Nanobody mutations against a Methanosarcinaceae SHSP domain-containing protein

The target is an SHSP domain-containing protein from Methanosarcinaceae: MYHDDKHERLTIEVELPDVMDEHITLIMHENSFYIKAFSETVEYMGSYFLDGPVDPEKTVAVNNNGMLTITVPYKEGFACARFVPID

The starting nanobody, numbered sequentially along its chain: QVQLVETGGGLVQPGGSLRLSCTASGFTISNGSMNWVRQAPGKGLEWLSGIAGSIGIMSYADSVKGRFTISRDNAKNTLYLQMNSLQPDDTAVYFCARADYSGSPTDPDRYDYWGQGTQVTVSS

Predicted complex (target, then binder):
């Protein structure tokens, strides 16, 4: 499932209450990302598949009021999927 | 026995709002990646938004960011899509779908369950 707009972006939002920026690790790949985040009381970690492929080198991540917002553009060459009727 | 049932579609005027619901049975929605996908007349499937993982990682396509908000109520096993500022090109059948892993997959073969869809029509 893809957009036909070559410059569209994927926005990912992660709630990380009380987590300081230096305690967030974000590793972006073309079709996945890894996040590790911790505070004194909690630890979050996981790898997640992306609506991709995206361009990891153009990723922007901002932590604002405990919301980590990750914005990354898609690469060119989108594929489009659809339900196909059977005759 | 897994089922996904969408409700909340209908006819709305441009600029209006709707909230879609997707009630799951046969599994716990926090255990997978839950997604909203739409198909407009004569077009392919368009992924809109997903929520995944125990902490509720939310993701949005650029076409809906700022207008649509995904959420879930784990106690009611229900996924929501709040749609604001609706325009005629938001007219589509809206589906909820589960991926059997965390993340927001774009390949429809990675979804193991689909709802029947609910029609949203934006027209004056």
């Amino acid at each position: 499932m893809y957009h036909d707009d070559k410059h569209e972006r994927l926005t990912i939002e992660v709630e990380l209450p009380d987590v300081m920026d230096e305690h967030i690790t974000l590793i972006m790949h073309e079709n996945s990302f890894y996040i590790k985040a911790f505070s004194e009381t909690v630890e979050y970690m996981g790898s997640y598949f992306l609506d991709g492929p995206v361009d990891p080198e153009k990723t922007v991540a901002v932590n604002n009021n405990g919301m980590l917002t990750i914005t990354v553009p898609y690469k060119e060459g989108f594929a489009c999927a659809r339900f196909v009727p059977i005759d | 026995q897994v089922q996904l049932v969408e409700t909340g579609g209908g006819l709305v005027q441009p600029g209006g709002s709707l909230r879609l619901s997707c009630t799951a049975s046969g599994f716990t929605i926090s255990n997978g990646s839950m997604n909203w996908v739409r198909q407009a007349p004569g077009k392919g499937l368009e992924w809109l938004s997903g929520i995944a993982g125990s902490i509720g990682i939310m993701s949005y396509a650029d076409s809906v960011k700022g207008r649509f908000t995904i959420s879930r109520d784990n106690a009611k096993n229900t996924l929501y899509l709040q749609m604001n500022s609706l325009q005629p090109d938001d007219t589509a059948v809206y589906f909820c779908a589960r991926a059997d892993y965390s993340g927001s997959p774009t390949d429809p073969d990675r979804y193991d369950y689909w709802g029947q869809g609910t029609q949203v029509t934006v027209s004056s």

Structures and outcomes here are computed rather than measured, each effect on binding being a judgment drawn from a modelled interface.

1. What does I57D/T106L/Y111Q do to the starting nanobody? Prediction: Binding weakens, and the mutations are dropped. CDR2 residue I57 originally rests against target V14, F33 and Y48, while T106 and Y111 in CDR3 make no consistent contact. The variant cannot be placed reliably on the target. A charged aspartate plausibly suits that hydrophobic patch poorly, though its effect is not separated from the other two.

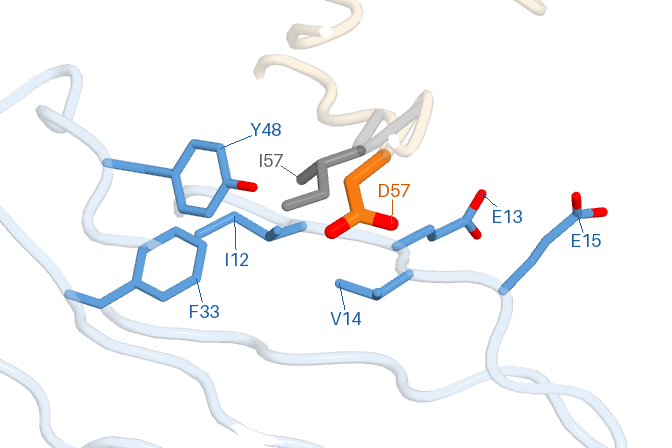
I57D overlaid on the earlier pose, with the old side chain gray, the new one orange and target residues, including V14, F33 and Y48, blue. In every panel, a dashed line is a polar contact in that particular model; only those that persist from model to model count as bonds in the text.

2. What happens with S104P alone, in CDR3? Prediction: Binding is stronger, making this the best design so far. The serine has no stable partner, whereas proline lies against target L50, suggesting that a nonpolar ring suits this leucine. Elsewhere, binder M58 gains target M67 and binder Y60 gains target E13, while binder W47 loses target D51.

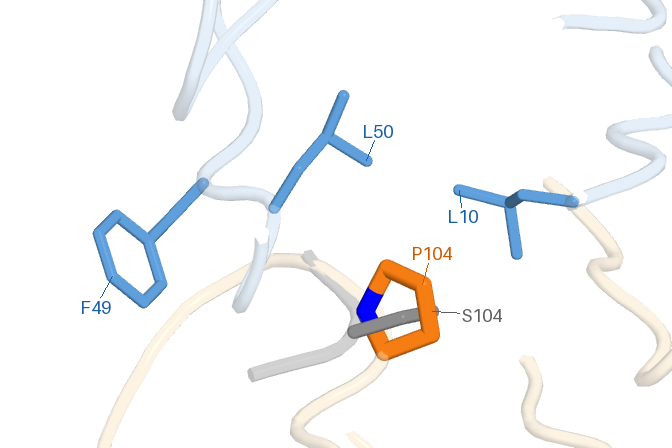
S104P beside target L10, F49 and L50.

3. With P104 in place, how does T106Y/D107K/R110Y fare? Prediction: Binding is weaker, so the step 2 design stays. All three original CDR3 residues engage target D51. Y106 keeps only part of threonine's hydrogen bonding, and Y110 loses arginine's salt bridge. K107 removes a negative charge near target D51, but gives up a backbone hydrogen bond and only grazes target M1. The lost polar contacts probably outweigh any relief from repulsion.

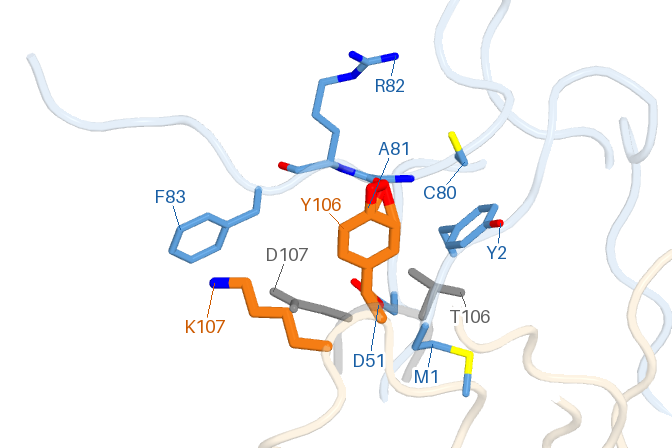
T106Y and D107K with target residues including M1, D51 and F83.

4. What follows from Y101S/P104T/P108V in CDR3? Prediction: Binding strengthens, and this becomes the best design so far. Beforehand, binder Y101, P104 and P108 lean on target F49, L50 and F83, respectively. Afterwards, S101 and T104 merely brush target F49, and V108 has no regular partner. Binder P105 now meets target F49, but binder M58 and T106 lose some packing. These mostly thinner contacts do not explain the gain.

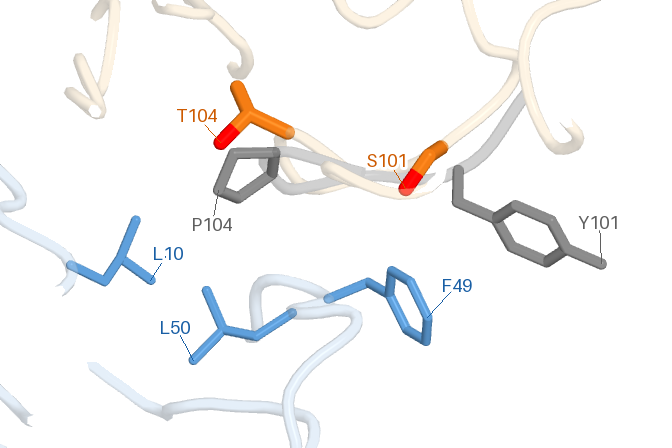
P104T and Y101S near target L10, F49 and L50.

5. What if T104P is made in this new background? Prediction: It weakens binding, and the step 4 design is kept. Proline trades threonine's light touch on target F49 for packing against target L50. However, binder P105 leaves target F49, and framework D62 loses its backbone hydrogen bond to target R9. Since proline helps in step 2, its value seems to depend on the surrounding loop.

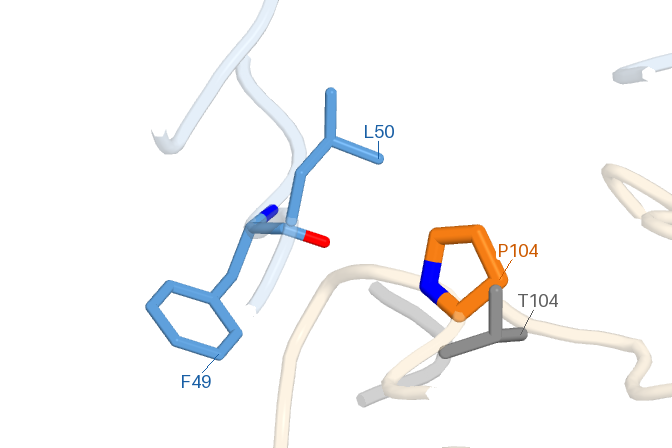
T104P alongside target F49 and L50.

6. How does the nanobody respond to M58I/T104G/R110E? Prediction: Binding is much weaker, and the set is discarded. In the best design so far, CDR2 residue M58 pairs backbones with target E13, binder T104 skims target F49, and binder R110 touches target F49 and forms a salt bridge with target D51. No dependable complex emerges for the variant. Glutamate may repel that aspartate, although the other mutations could also contribute.

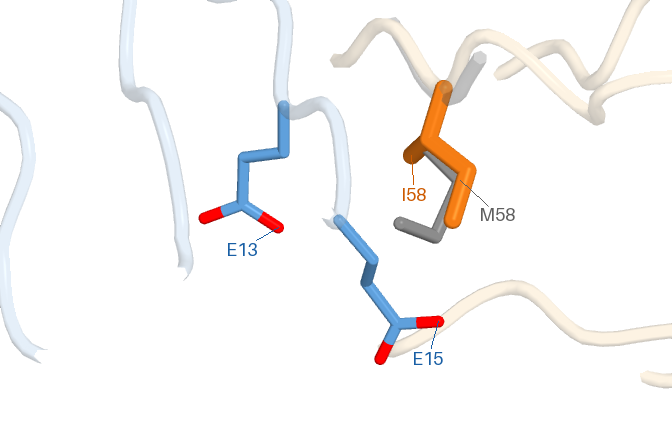
M58I superimposed on the earlier pose, with target E13 and E15.

7. What is the effect of T104P/P105V/V108P in CDR3? Prediction: Binding is far stronger, and this is now the best design so far. Where T104 only skims target F49, P104 nestles against target F33 and L50. V105 gives up proline's packing on target F49 and just reaches target D51, position 108 stays unengaged, and binder M58 regains target M67. T104P alone hurts in step 5, so the gain needs one or both accompanying mutations, perhaps because relocating the prolines reshapes the loop.

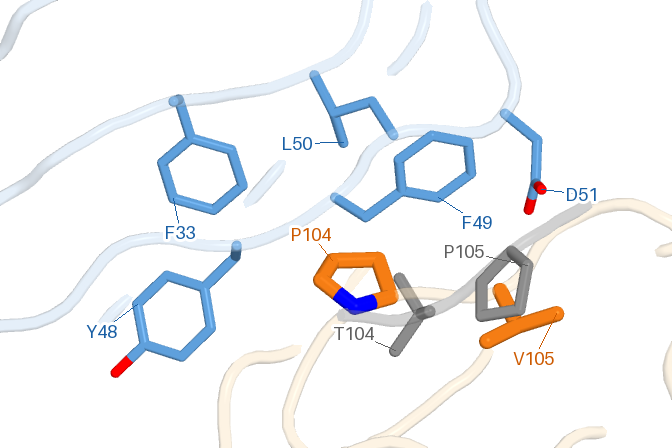
T104P and P105V among target F33, F49, L50 and D51.

8. Does S102V/G103F/T106N alter binding? Prediction: It weakens binding greatly, leaving the step 7 design in place. Binder S102 and G103 lightly touch target Y48, and the backbone of binder T106 hydrogen-bonds to target D51. The variant's placement is uncertain, so its contacts are unknown. Crowding of CDR3 by the larger side chains is one possibility.

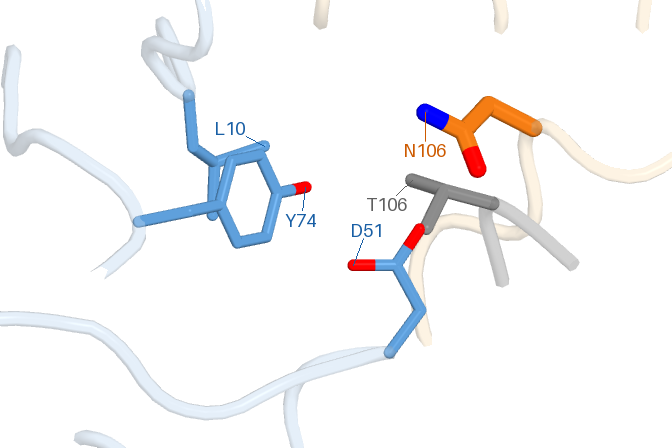
T106N with target L10, D51 and Y74.

9. What comes of I55W/S102F/P104I? Prediction: Binding is about the same, and the mutations are not carried forward. In CDR2, I55 contacts target Y44, while W55 adds target V14, L16, I35 and Y48 and a hydrogen bond to the target's E15 backbone. Binder I104 keeps proline's partners, adds target I12 and forms backbone hydrogen bonds with target F49 and D51. Binder F102, like serine, hardly meets target Y48. The contacts leave unexplained why this richer interface brings no advantage.

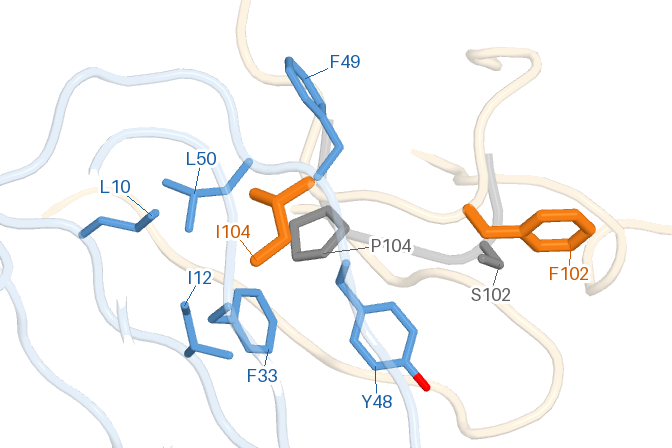
P104I and S102F amid target I12, F33, Y48, F49 and L50.

10. Where does I55Y/I57M/T106R lead? Prediction: Binding falls sharply, and the step 7 design stays. The two CDR2 isoleucines cover target Y44, V14 and Y48, while the backbone of binder T106 bonds to target D51. The variant has no trustworthy binding arrangement. Methionine is still hydrophobic, so shape may matter at position 57, but no single mutation can be blamed.

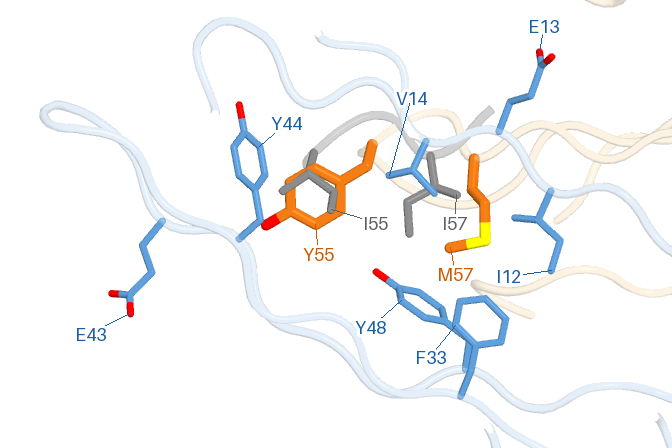
I57M and I55Y near target V14, F33, Y44 and Y48.

11. What about I57V on its own? Prediction: Binding is much weaker, so isoleucine is retained. Valine, one carbon smaller, still contacts target V14 and Y48. Around target D51, binder T106 gains a hydrogen bond and binder D107 loses its packing. Such small shifts do not account for so large a drop, though isoleucine may fill the hydrophobic patch more completely.

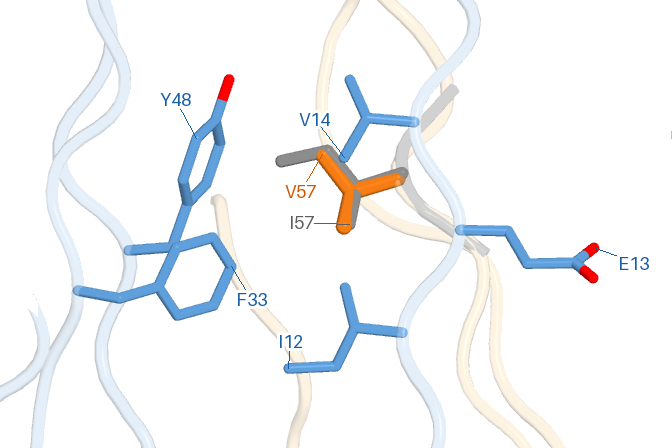
I57V facing target V14, F33 and Y48.

12. How does G103Y/T106Y/R110I compare with the best design so far? Prediction: It binds far more weakly and is set aside. These CDR3 mutations replace a glycine beside target Y48 and two residues that bond to target D51. The resulting complex is too uncertain to interpret. Isoleucine cannot supply arginine's salt bridge, and two tyrosines may be hard for the loop to accommodate.

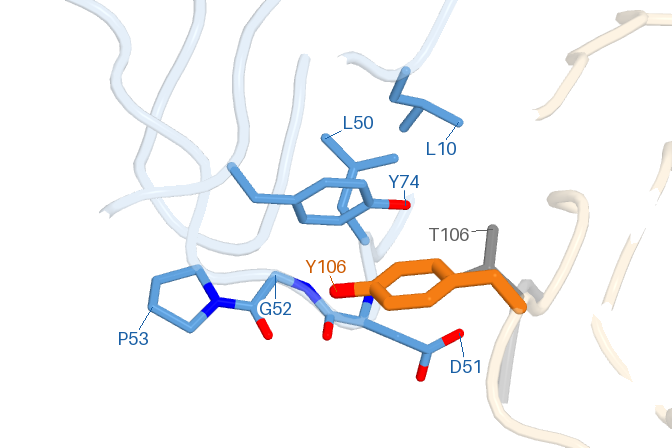
T106Y laid over the earlier pose, near target L50, D51 and Y74.

13. What does G56A/S59I/G103S do? Prediction: Binding is essentially unchanged, and the step 7 design remains. All three original residues make only glancing contact, as does the new A56. In CDR2, I59 settles against target I12. In CDR3, S103 meets target Y48 and F49, hydrogen-bonding to the latter's backbone. Binder P104 loses target F33 and binder D107 loses target D51, so gains and losses may cancel.

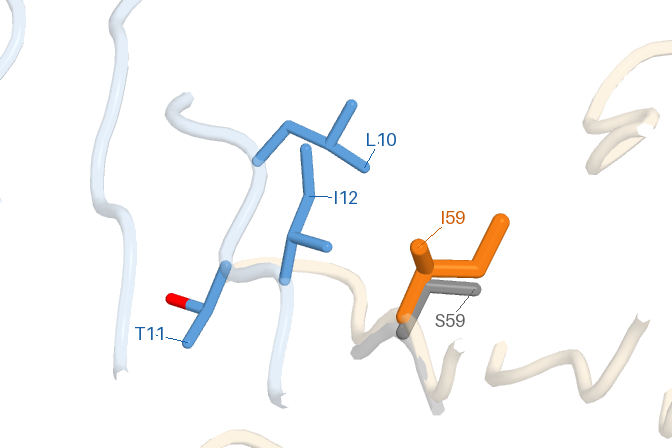
S59I next to target L10, T11 and I12.

14. What happens with the single CDR3 mutation R110A? Prediction: Binding weakens, and arginine is kept. R110 lies against target F49 and pairs its charge with target D51, whereas alanine holds on to neither. Binder T106 gains a hydrogen bond to that aspartate, apparently too little to compensate. This suggests that a long, positive side chain suits the site.

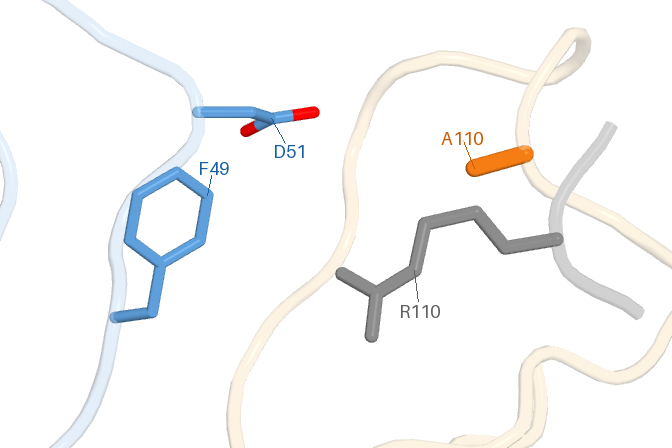
R110A opposite target F49 and D51.

15. How does S59N/S102R/D107G affect the complex? Prediction: Binding is greatly weakened, and none of the mutations is adopted. Binder S59 sits lightly along target L10, T11 and I12, binder S102 brushes target Y48, and binder D107 rests on target D51. The variant finds no convincing position. A bulky arginine or a more flexible glycine might disturb CDR3, but the cause is unresolved.

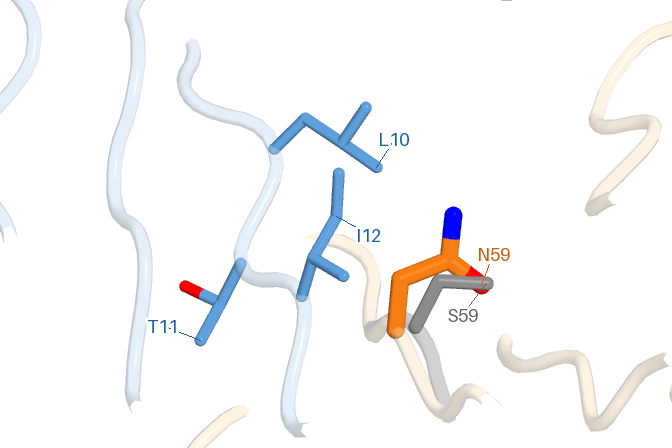
S59N placed on the earlier pose, beside target L10, T11 and I12.

16. What results from G56Y/S59W/G103E? Prediction: Binding is far weaker, and the step 7 design stands. Binder G56, S59 and G103 are small residues that graze target E13, L10 to I12, and Y48, respectively. The variant's contacts cannot be read with confidence. Step 13 tolerates more modest replacements at these same positions, so excess bulk or the added charge is a likely cause.

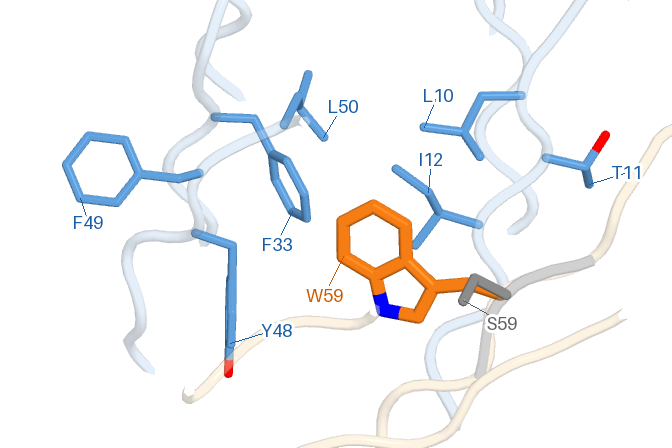
S59W with target residues including L10, I12, F33 and Y48.

The best design overall comes from step 7. It differs from the start by Y101S/S104P/P105V, has a confidently modelled interface and is predicted to bind far more strongly.

Its sequence: QVQLVETGGGLVQPGGSLRLSCTASGFTISNGSMNWVRQAPGKGLEWLSGIAGSIGIMSYADSVKGRFTISRDNAKNTLYLQMNSLQPDDTAVYFCARADSSGPVTDPDRYDYWGQGTQVTVSS

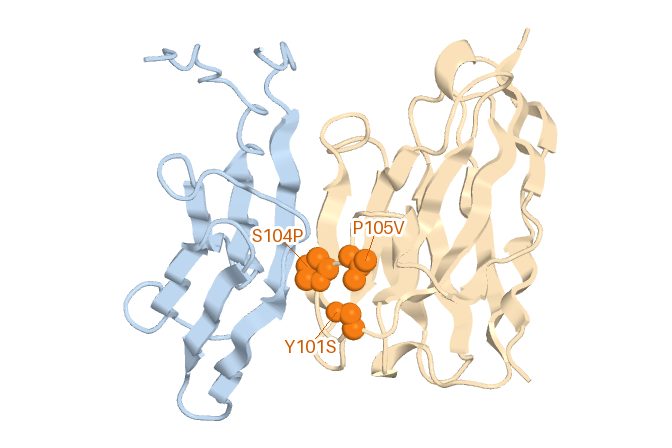
The whole final complex, with the target pale blue, the binder pale orange and side chains that differ from the start as orange spheres.

What does this target want from a binder? The predictions favor backbone pairing along a target strand, with binder M58, Y60 and D62 bonded to target E13, T11 and R9. Hydrophobic packing accompanies it: binder W47 on target L10, binder I55 on target Y44, and binder I57 on target V14 and Y48. Isoleucine is preferred at 57, where even valine is predicted to weaken binding greatly.

In CDR3, the predictions favor a nonpolar residue at 104 against target F33 and L50, with proline doing best alongside binder V105 and P108. They also favor arginine at 110, reaching target F49 and D51. Binder T106 and D107 contact that aspartate too, although neither is tested alone.

The predictions argue against shrinking I57 or removing the positive side chain at 110. Less certainly, since those mutations come in groups, they disfavor a negative charge at 57 and large residues at 103. Extra contacts alone are no assurance of stronger predicted binding.